# Antibody Fv variants against a Shewanella thioredoxin

The target is the thiol-disulfide isomerase-like thioredoxin from Shewanella: MTLFRSLKLATVTLATSLILSLSAHASNFEKIPFEKTLFDQLQSQGNTVLIDVFAPWCPTCKKQQEVIGDYFAAHPDSEIKVLVVDFDEQPQWVKFFKAPRQSSLYLYKNGEQLWFSVAETREQKIFSALNSVSM

The starting Fv, with VH and VL each numbered sequentially: VH: EVQLVESGGGLVQPGGSLRLSCAASGFTFDDYTMHWVRQAPGKGLEWVASIIVLFDITYYADSVKGRFTISADTSKNTAYLQMNSLRAEDTAVYYCAREDFDDPEITALDYWGQGTLVTVSS VL: DIQMTQSPSSLSASVGDRVTITCRASQSIHKALAWYQQKPGKAPKLLIYSASSLQSGVPSRFSGSRSGTDFTLTISSLQPEDFATYYCQQSLDILYTFGEGTKVEIK

Predicted complex (target, then binder):
């Protein structure tokens, strides 16, 4: 009985790892899965962090990542880190940021929230926010 | 007991202005998104504007953008709709409604006020 | 802009009938769909959220379902107090849209 449970757990883990690997290769900018320890480390080091509350079924979220990718293509020297909160699998971090829904975007620096939006897809608005923190 | 009480409706000429109020009680106002939804006589429901109270972030329907301004005063637990450049097609009952954003999987308007009538007529 | 096509626009049914109302979204909205009941001269009342979750205090004869972009409100056994207009509403984007409504008349 115990060995059978271990095999099922290993099978689920392998399938999950494969799915995550494919998703990572689809990005045209580095998307880092959110982890609280990493977020705290980046904040203590003075990095600017973009928090992207994302769901794969969310068309607005996909458009936002396209616009964000366009930003990094235009600003290859940007030091902004993008941490992706999984709306479905990381509800504790959705609640931590008090995100009202998927497609919430936050900019943080030095523990301070500098910008917040929901469902924003306009390039001018997103670029303006990302540029304002690089100064 | 949750209450939403709209006020400020009335008769106004085209081009005029009105300010609607939505006084909230019985819940933590900052935990909600507040909405204005209108209903023209004999017609369906139309979303007008929203404010995410905690973050002071606003959204508008295209039909009112540039003319209407939603705001909130957390010290009074009150949402407002400033309506400028009013048109005959703005004639409707205006409801305020709340959306619980503390649970992001619940995106519905779970409580509605009784509405206030705005009539725009020459 | 996400369009919600609601049908039928009206229907008549007898007490005890099963009533089905449908809404179709113009694009995927996941489960971000609510159903409201509005009686004449009254504010709308939430019945169903997240496509199929029953709001507290709503009778269990009301249910919601989803198949892709098609959403259904079902009243399993129509009661006299169910005379009302019913609206669906998408909530995927903050820019909310409603269906055109379905008026249910009791014979």
């Amino acid at each position: 009985m115990t060995l059978f449970r271990s095999l099922k757990l290993a099978t689920v883990t392998l399938a999950t790892s494969l799915i995550l690997s494919l998703s990572a290769h689809a990005s045209n900018f580095e998307k880092i899965p959110f982890e609280k320890t990493l977020f705290d480390q980046l904040q203590s080091q003075g990095n600017t962090v973009l928090i992207d509350v994302f769901a794969p079924w969310c068309p607005t979220c996909k458009k936002q990542q396209e616009v964000i990718g366009d930003y990094f293509a235009a600003h290859p020297d940007s030091e902004i880190k993008v941490l992706v909160v999984d709306f479905d699998e990381q509800p504790q971090w959705v609640k931590f940021f008090k995100a009202p829904r998927q497609s919430s975007l936050y900019l943080y620096k030095n523990g301070e929230q500098l910008w917040f939006s929901v469902a924003e897809t306009r390039e001018q608005k997103i670029f303006s926010a990302l540029n304002s923190v690089s100064m | 007991e949750v209450q939403l009480v709209e006020s400020g409706g009335g008769l106004v000429q085209p081009g005029g202005s009105l300010r609607l109020s939505c006084a909230a009680s019985g819940f933590t106002f900052d935990d909600y998104t507040m909405h204005w939804v209108r209903q023209a006589p004999g017609k369906g429901l139309e979303w007008v504007a929203s404010i995410i109270v905690l973050f002071d972030i606003t959204y508008y329907a295209d039909s009112v953008k540039g003319r209407f301004t939603i705001s909130a005063d957390t010290s009074k637990n009150t949402a407002y709709l400033q309506m400028n450049s009013l048109r005959a097609e703005d004639t409707a009952v205006y409801y305020c409604a709340r959306e619980d954003f503390d649970d992001p999987e619940i995106t519905a308007l779970d409580y509605w006020g009784q509405g206030t009538l705005v009539t725009v007529s020459s | 802009d996400i369009q919600m096509t609601q049908s039928p626009s009206s229907l008549s049914a007898s007490v005890g009938d099963r009533v089905t109302i449908t809404c179709r979204a113009s694009q995927s909205i996941h489960k971000a769909l609510a159903w409201y009941q509005q009686k004449p001269g009254k504010a709308p009342k939430l019945l169903i959220y997240s496509a199929s979750s029953l709001q507290s205090g709503v009778p269990s004869r009301f249910s919601g379902s989803r198949s892709g972009t098609d959403f259904t409100l079902t009243i399993s056994s129509l009661q006299p107090e169910d005379f009302a207009t019913y609206y669906c509403q998408q909530s995927l984007d903050i820019l909310y849209t409603f269906g055109e409504g379905t008026k249910v008349e009791i014979k």

Every structure and binding outcome described here is computed, not measured.

## VH CDR3 and VL CDR3

For the VH Pro104Leu variant, predicted affinity falls sharply relative to the starting design. The proline, in VH CDR3, rests against target Phe87, Val94 and Pro100. With leucine, the complex cannot be modelled reliably, so its contacts are unknown. Proline is compact and restricts the backbone, and the loop may need that shape to meet this nonpolar patch. Pro104 stays.

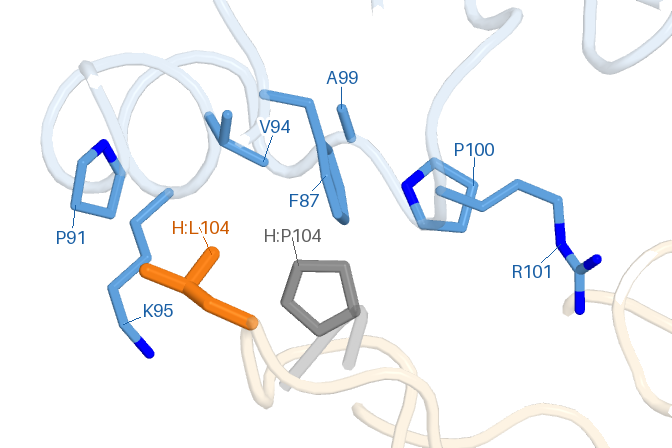
VH Pro104Leu, with the old side chain in gray, the new one in orange and target residues, including Phe87, Val94 and Pro100, in blue. Throughout, dashed lines are the polar contacts of just the one model drawn; a bond that most other predictions lack is treated as absent in the text.

In the VL Ile94Val variant, the modelled interaction with the target is strengthened. Isoleucine at this VL CDR3 position lies against target Arg101. Valine, one carbon smaller, keeps that contact and adds target Ala119, although VH Phe101 loses its packing with target Lys98 and VL Tyr96 loses its packing with target Arg101. The smaller branched side chain may settle more easily beside Arg101 and Ala119. This variant becomes the best design so far.

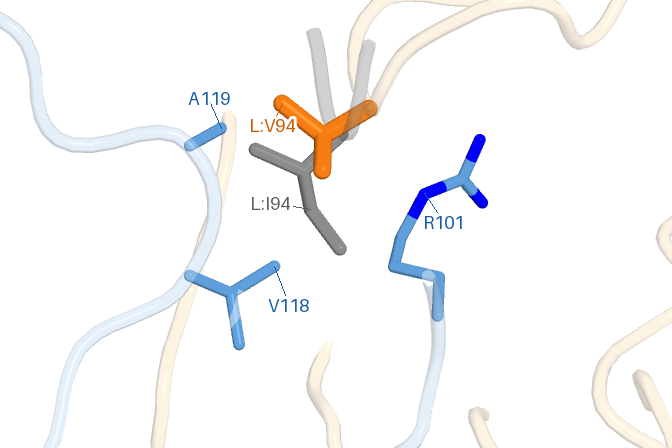
VL Ile94Val beside target Arg101, Val118 and Ala119.

VH Glu105Tyr is a predicted improvement in binding. The glutamate, in VH CDR3, only grazes target Phe87, whereas tyrosine packs against target Phe87 and Pro91 and hydrogen bonds to the Phe87 backbone. VH Pro104 also picks up target Val94, while VH Ile52 lets go of target Pro100. Tyrosine plausibly suits the site because it offers a ring to the nonpolar side chains and a hydroxyl to the backbone. The swap is carried forward with VL Val94.

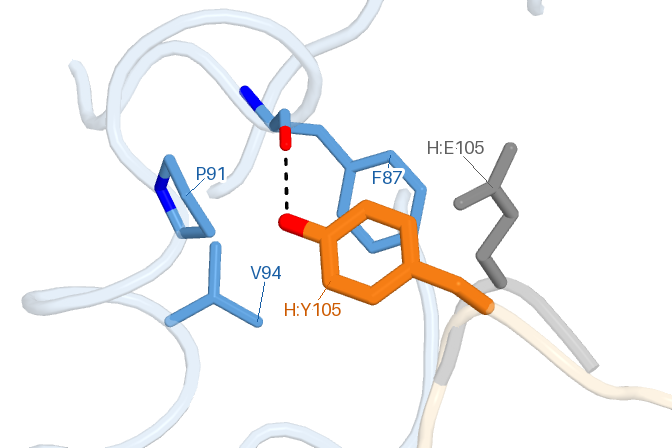
VH Glu105Tyr with target Phe87, Pro91 and Val94.

The computed effect of VL Leu92Ile on binding is about neutral. In VL CDR3, either isomer sits against target Trp57 and Pro59 and makes backbone hydrogen bonds to target Arg101 and Gln102, so the site seems tolerant of where the side chain branches. The salt bridge between VH Glu99 and target Arg101 disappears without an evident cost, which suggests that losing it need not be damaging in itself. Leu92 is kept.

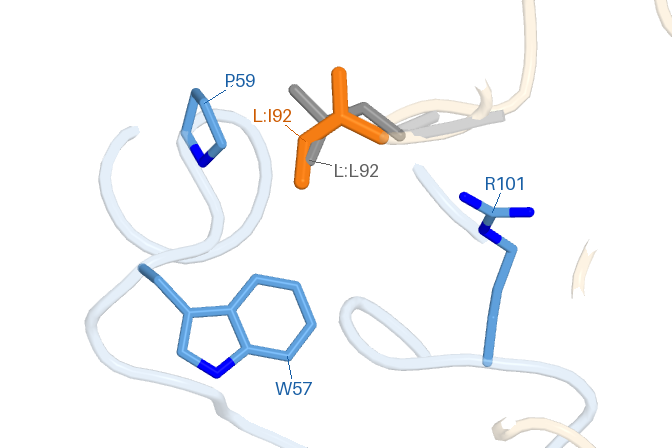
VL Leu92Ile next to target Trp57, Pro59 and Arg101.

For the VH Pro104Glu variant, expected affinity drops far below that of the best design so far. Proline's contacts with target Phe87, Val94 and Pro100 vanish, and glutamate finds no lasting partner. VH Ile52 gains target Pro100, but the VH Glu99 salt bridge goes, as do the hydrogen bonds from VH Tyr105 to target Phe87 and from VL Asp93 to target Thr60. Since a nonpolar and a charged replacement both fare badly, proline's shape and rigidity probably matter more than hydrophobicity alone. The swap is dropped.

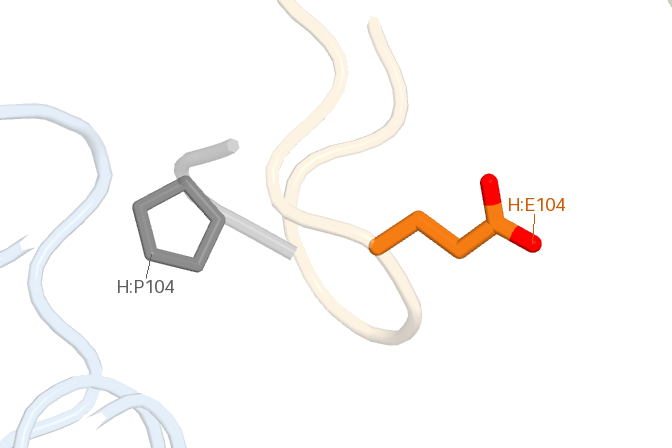
VH Pro104Glu, with the old binder laid onto the new pose and no target residue close enough to be drawn.

## Around target Arg101 and Pro100

In the VH Ile52Arg variant, the predicted interaction is greatly weakened. Isoleucine, in VH CDR2, makes a nonpolar contact with target Val118. Arginine instead lies against target Arg101, bringing like charges together, and VL Val94 loses its own contact with that residue. Repulsion is a likely cause, perhaps compounded by the loss of a compact hydrophobic side chain. Ile52 remains.

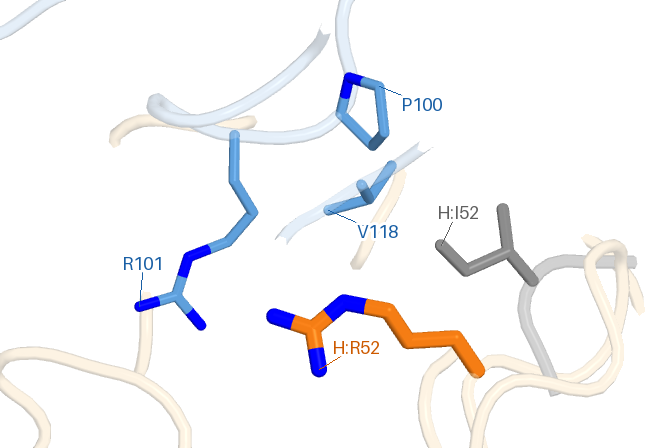
VH Ile52Arg among target Pro100, Arg101 and Val118.

VH Thr107Asp is a predicted impairment of binding. The threonine, in VH CDR3, only brushes target Arg101. An aspartate might be expected to pair with that arginine, but it forms no consistent contact with the target. The VH Glu99 salt bridge is lost, along with the hydrogen bonds from VL Leu92 to target Gln102 and from VL Asp93 to target Thr60. New packing of VH Ile52 on target Pro100 and VH Phe101 on target Lys98 does not compensate. An unpaired charge may unsettle the nearby polar network, and Thr107 is retained.

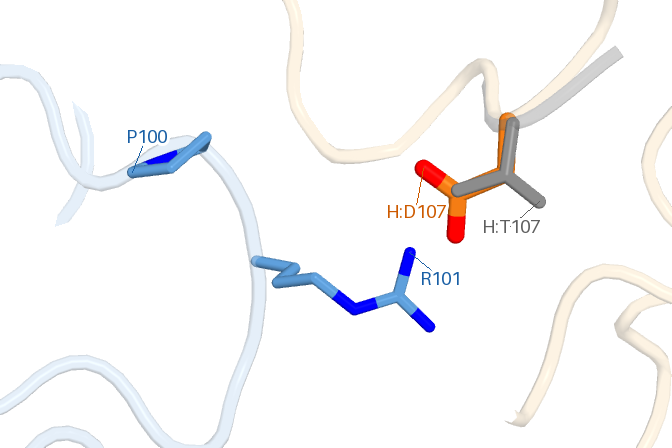
VH Thr107Asp near target Pro100 and Arg101.

The modelled effect of VL Tyr96Arg on binding is unfavorable. This VL CDR3 tyrosine hydrogen bonds to target Arg101, and the swap replaces that bond with a nearby positive charge. The VH Glu99 salt bridge and the hydrogen bonds to target Gln102 and Thr60 are again lost. As at VH position 52, the simplest reading is that the target's arginine tolerates another one poorly. The swap is set aside.

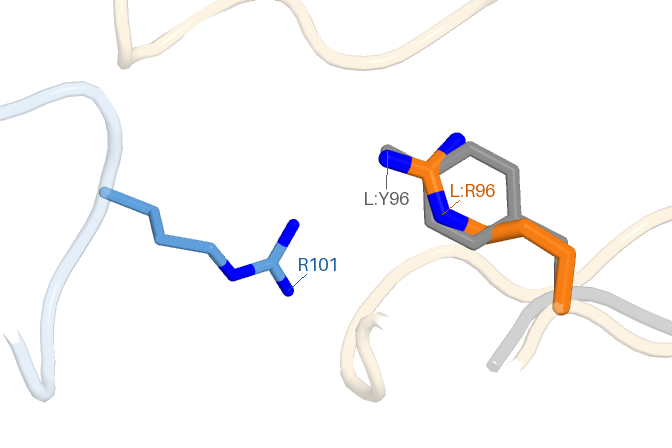
VL Tyr96Arg alongside target Arg101.

For the VH Phe101Trp variant, predicted affinity rises relative to the best design so far. Phenylalanine at this VH CDR3 position touches target Pro100, while tryptophan covers target Lys98 as well. The larger ring system probably offers more surface to the proline ring and the hydrocarbon part of the lysine. Neighboring contacts shift too: VH Ile52 and VH Phe55 gain target Pro100, while Ile52 leaves target Val118 and VH Pro104 leaves target Val94. Trp101 joins VH Tyr105 and VL Val94 in the best design so far.

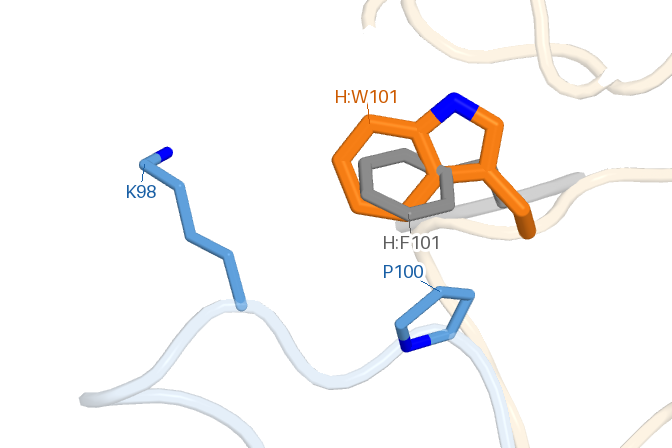
VH Phe101Trp with target Lys98 and Pro100.

In the VL Ser91Trp variant, the computed interaction is much weaker. Serine and tryptophan make the same backbone hydrogen bond from VL CDR3 to target Arg101, so the added bulk brings no new contact. Meanwhile, the links from VH Glu99 to target Arg101, VL Leu92 to target Gln102 and VL Asp93 to target Thr60 all break. There may be too little room for a large ring without displacing the surrounding loops. Ser91 stays.

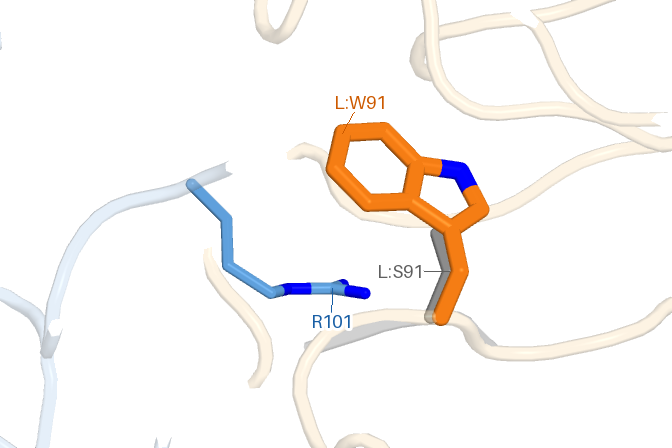
VL Ser91Trp beside target Arg101.

## VH CDR2 and the neighboring CDR3 loops

VH Phe55His is predicted to impair binding severely. In VH CDR2, phenylalanine spans target Pro100 and Phe116, whereas histidine keeps only Phe116. VH Ile52 shifts from target Pro100 to Val118, VH Pro104 regains target Val94, and the VH Glu99 salt bridge is lost. A smaller, more polar ring appears to be a poor cover for this hydrophobic surface, even though it is still aromatic. Phe55 is kept.

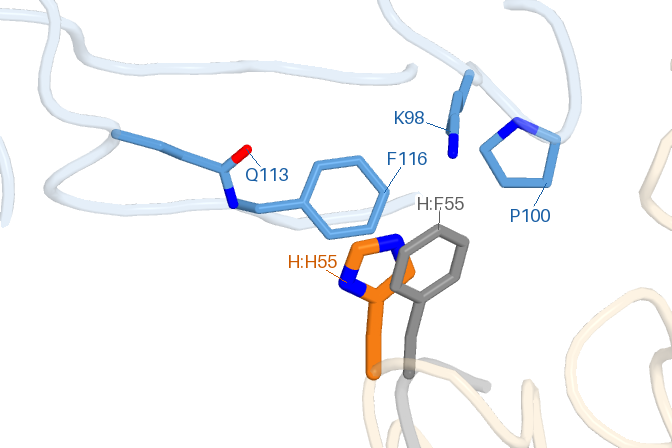
VH Phe55His with target Lys98, Pro100, Gln113 and Phe116.

VL Leu92Ile, now made in the design carrying VH Trp101, has essentially no effect on predicted binding. Isoleucine preserves the packing against target Trp57 and Pro59 and the backbone hydrogen bond to target Arg101, though not the one to Gln102. VH Ile52 gains target Val118, and the VH Glu99 salt bridge drops out. The two isomers again look interchangeable, and the best design so far keeps leucine.

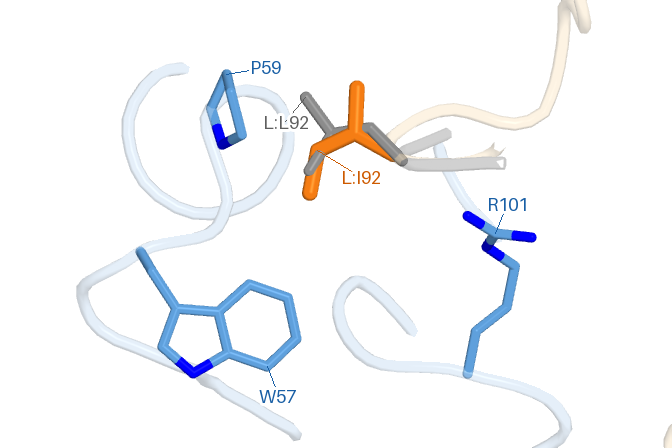
VL Leu92Ile with target Trp57, Pro59 and Arg101.

For the VH Tyr59Ile variant, modelled affinity falls steeply. The tyrosine reaches from VH CDR2 to hydrogen bond with the backbone of target Val118, while isoleucine makes no stable target contact. VL Asp93 loses its hydrogen bonds to target Thr60 and Arg101, and the VH Glu99 salt bridge goes. Added packing of VH Ile57 on target Val118 and VH Tyr105 on target Val94 does not make up the difference. A short, branched side chain presumably lacks both the reach and the polar tip that this position needs. The swap is dropped.

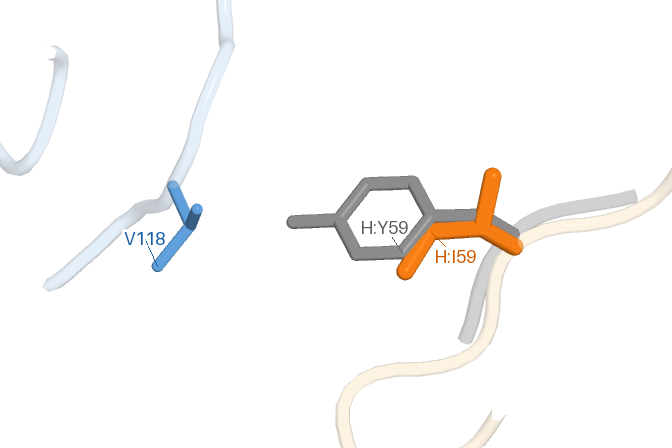
VH Tyr59Ile near target Val118.

In the VH Trp101Asp variant, the predicted interaction is weakened. Tryptophan lies over target Lys98 and Pro100. Aspartate retains only Pro100 and forms no salt bridge with the lysine, while VH Ile52 regains target Val118. Together with the gain on going from phenylalanine to tryptophan, this suggests that the site rewards a broad packing surface more than a complementary charge. Trp101 remains.

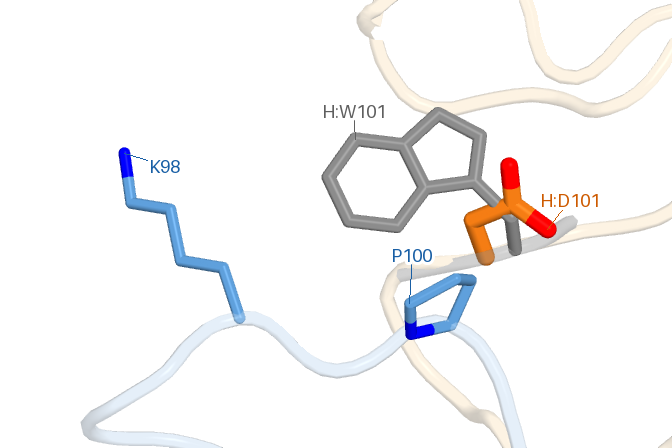
VH Trp101Asp next to target Lys98 and Pro100.

The expected effect of VH Tyr59Met on binding is unfavorable. Methionine gives up tyrosine's hydrogen bond to the target Val118 backbone and only skims target Val118 and Ala119. VH Ile57 gains contact with Val118, but VH Trp101 loses target Lys98. The setback is smaller than with isoleucine, perhaps because the longer, flexible side chain still reaches the target. Both replacements point to the value of the tyrosine, although neither separates the role of its hydroxyl from that of its ring. Tyr59 is retained.

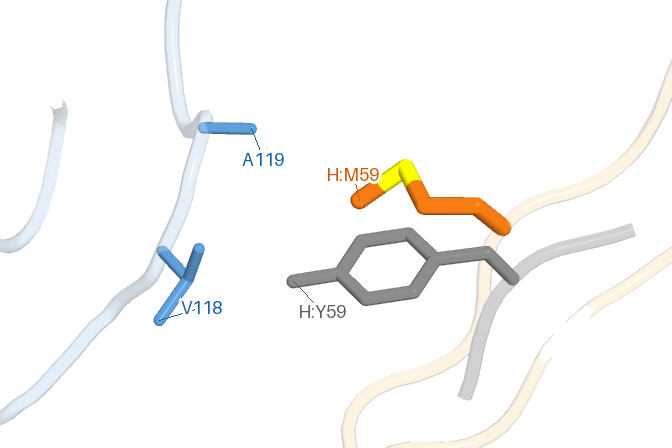
VH Tyr59Met beside target Val118 and Ala119.

## The interface as a whole

The best design overall carries VL Ile94Val, VH Glu105Tyr and VH Phe101Trp. It is predicted to bind far better than the starting design, and its interface is modelled with confidence.

Its sequence is: VH: EVQLVESGGGLVQPGGSLRLSCAASGFTFDDYTMHWVRQAPGKGLEWVASIIVLFDITYYADSVKGRFTISADTSKNTAYLQMNSLRAEDTAVYYCAREDWDDPYITALDYWGQGTLVTVSS VL: DIQMTQSPSSLSASVGDRVTITCRASQSIHKALAWYQQKPGKAPKLLIYSASSLQSGVPSRFSGSRSGTDFTLTISSLQPEDFATYYCQQSLDVLYTFGEGTKVEIK

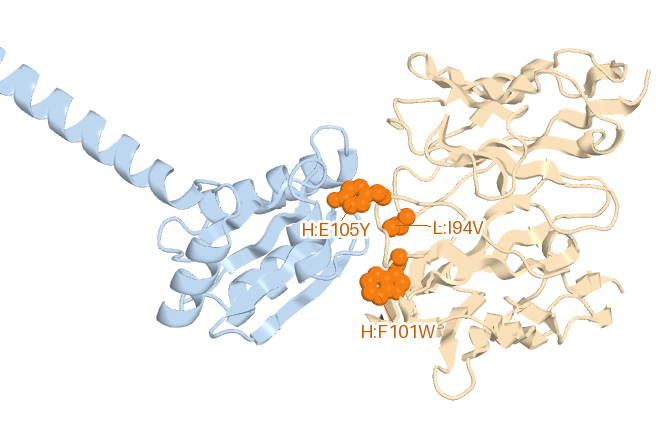
The whole final complex, with the target in pale blue, the binder in pale orange and the side chains that differ from the start as orange spheres.

The predictions favor aromatic and nonpolar side chains over the target's hydrophobic patches. In VH CDR3, that means tryptophan at 101 for target Lys98 and Pro100, proline at 104 for target Phe87 and Pro100, and tyrosine at 105 for target Phe87 and Pro91. In VH CDR2, they favor Ile52 against target Pro100, Phe55 across target Pro100 and Phe116, and Tyr59 within hydrogen bonding reach of the target Val118 backbone. VH Ile57 on target Phe116 and VL His30 on target Trp57 complete the packing, but no variant tests them.

Around target Arg101, the predictions favor a close fit. In VL CDR3, serine does better than tryptophan at 91, valine does better than isoleucine at 94, and either leucine or isoleucine serves at 92 against target Trp57 and Pro59. VL Tyr96, VL Asp93 and VH Glu99 give the arginine polar partners. The last two are never swapped, and the Glu99 salt bridge disappears in neutral variants as well as poor ones, so its contribution is uncertain.

The predictions argue against positive charge near target Arg101, bulk at VL 91, a more polar ring at VH 55, and replacing VH Pro104 or VH Tyr59. They also disfavor acidic side chains at VH 101 and 107, where a nearby lysine or arginine on the target is not enough to produce a salt bridge.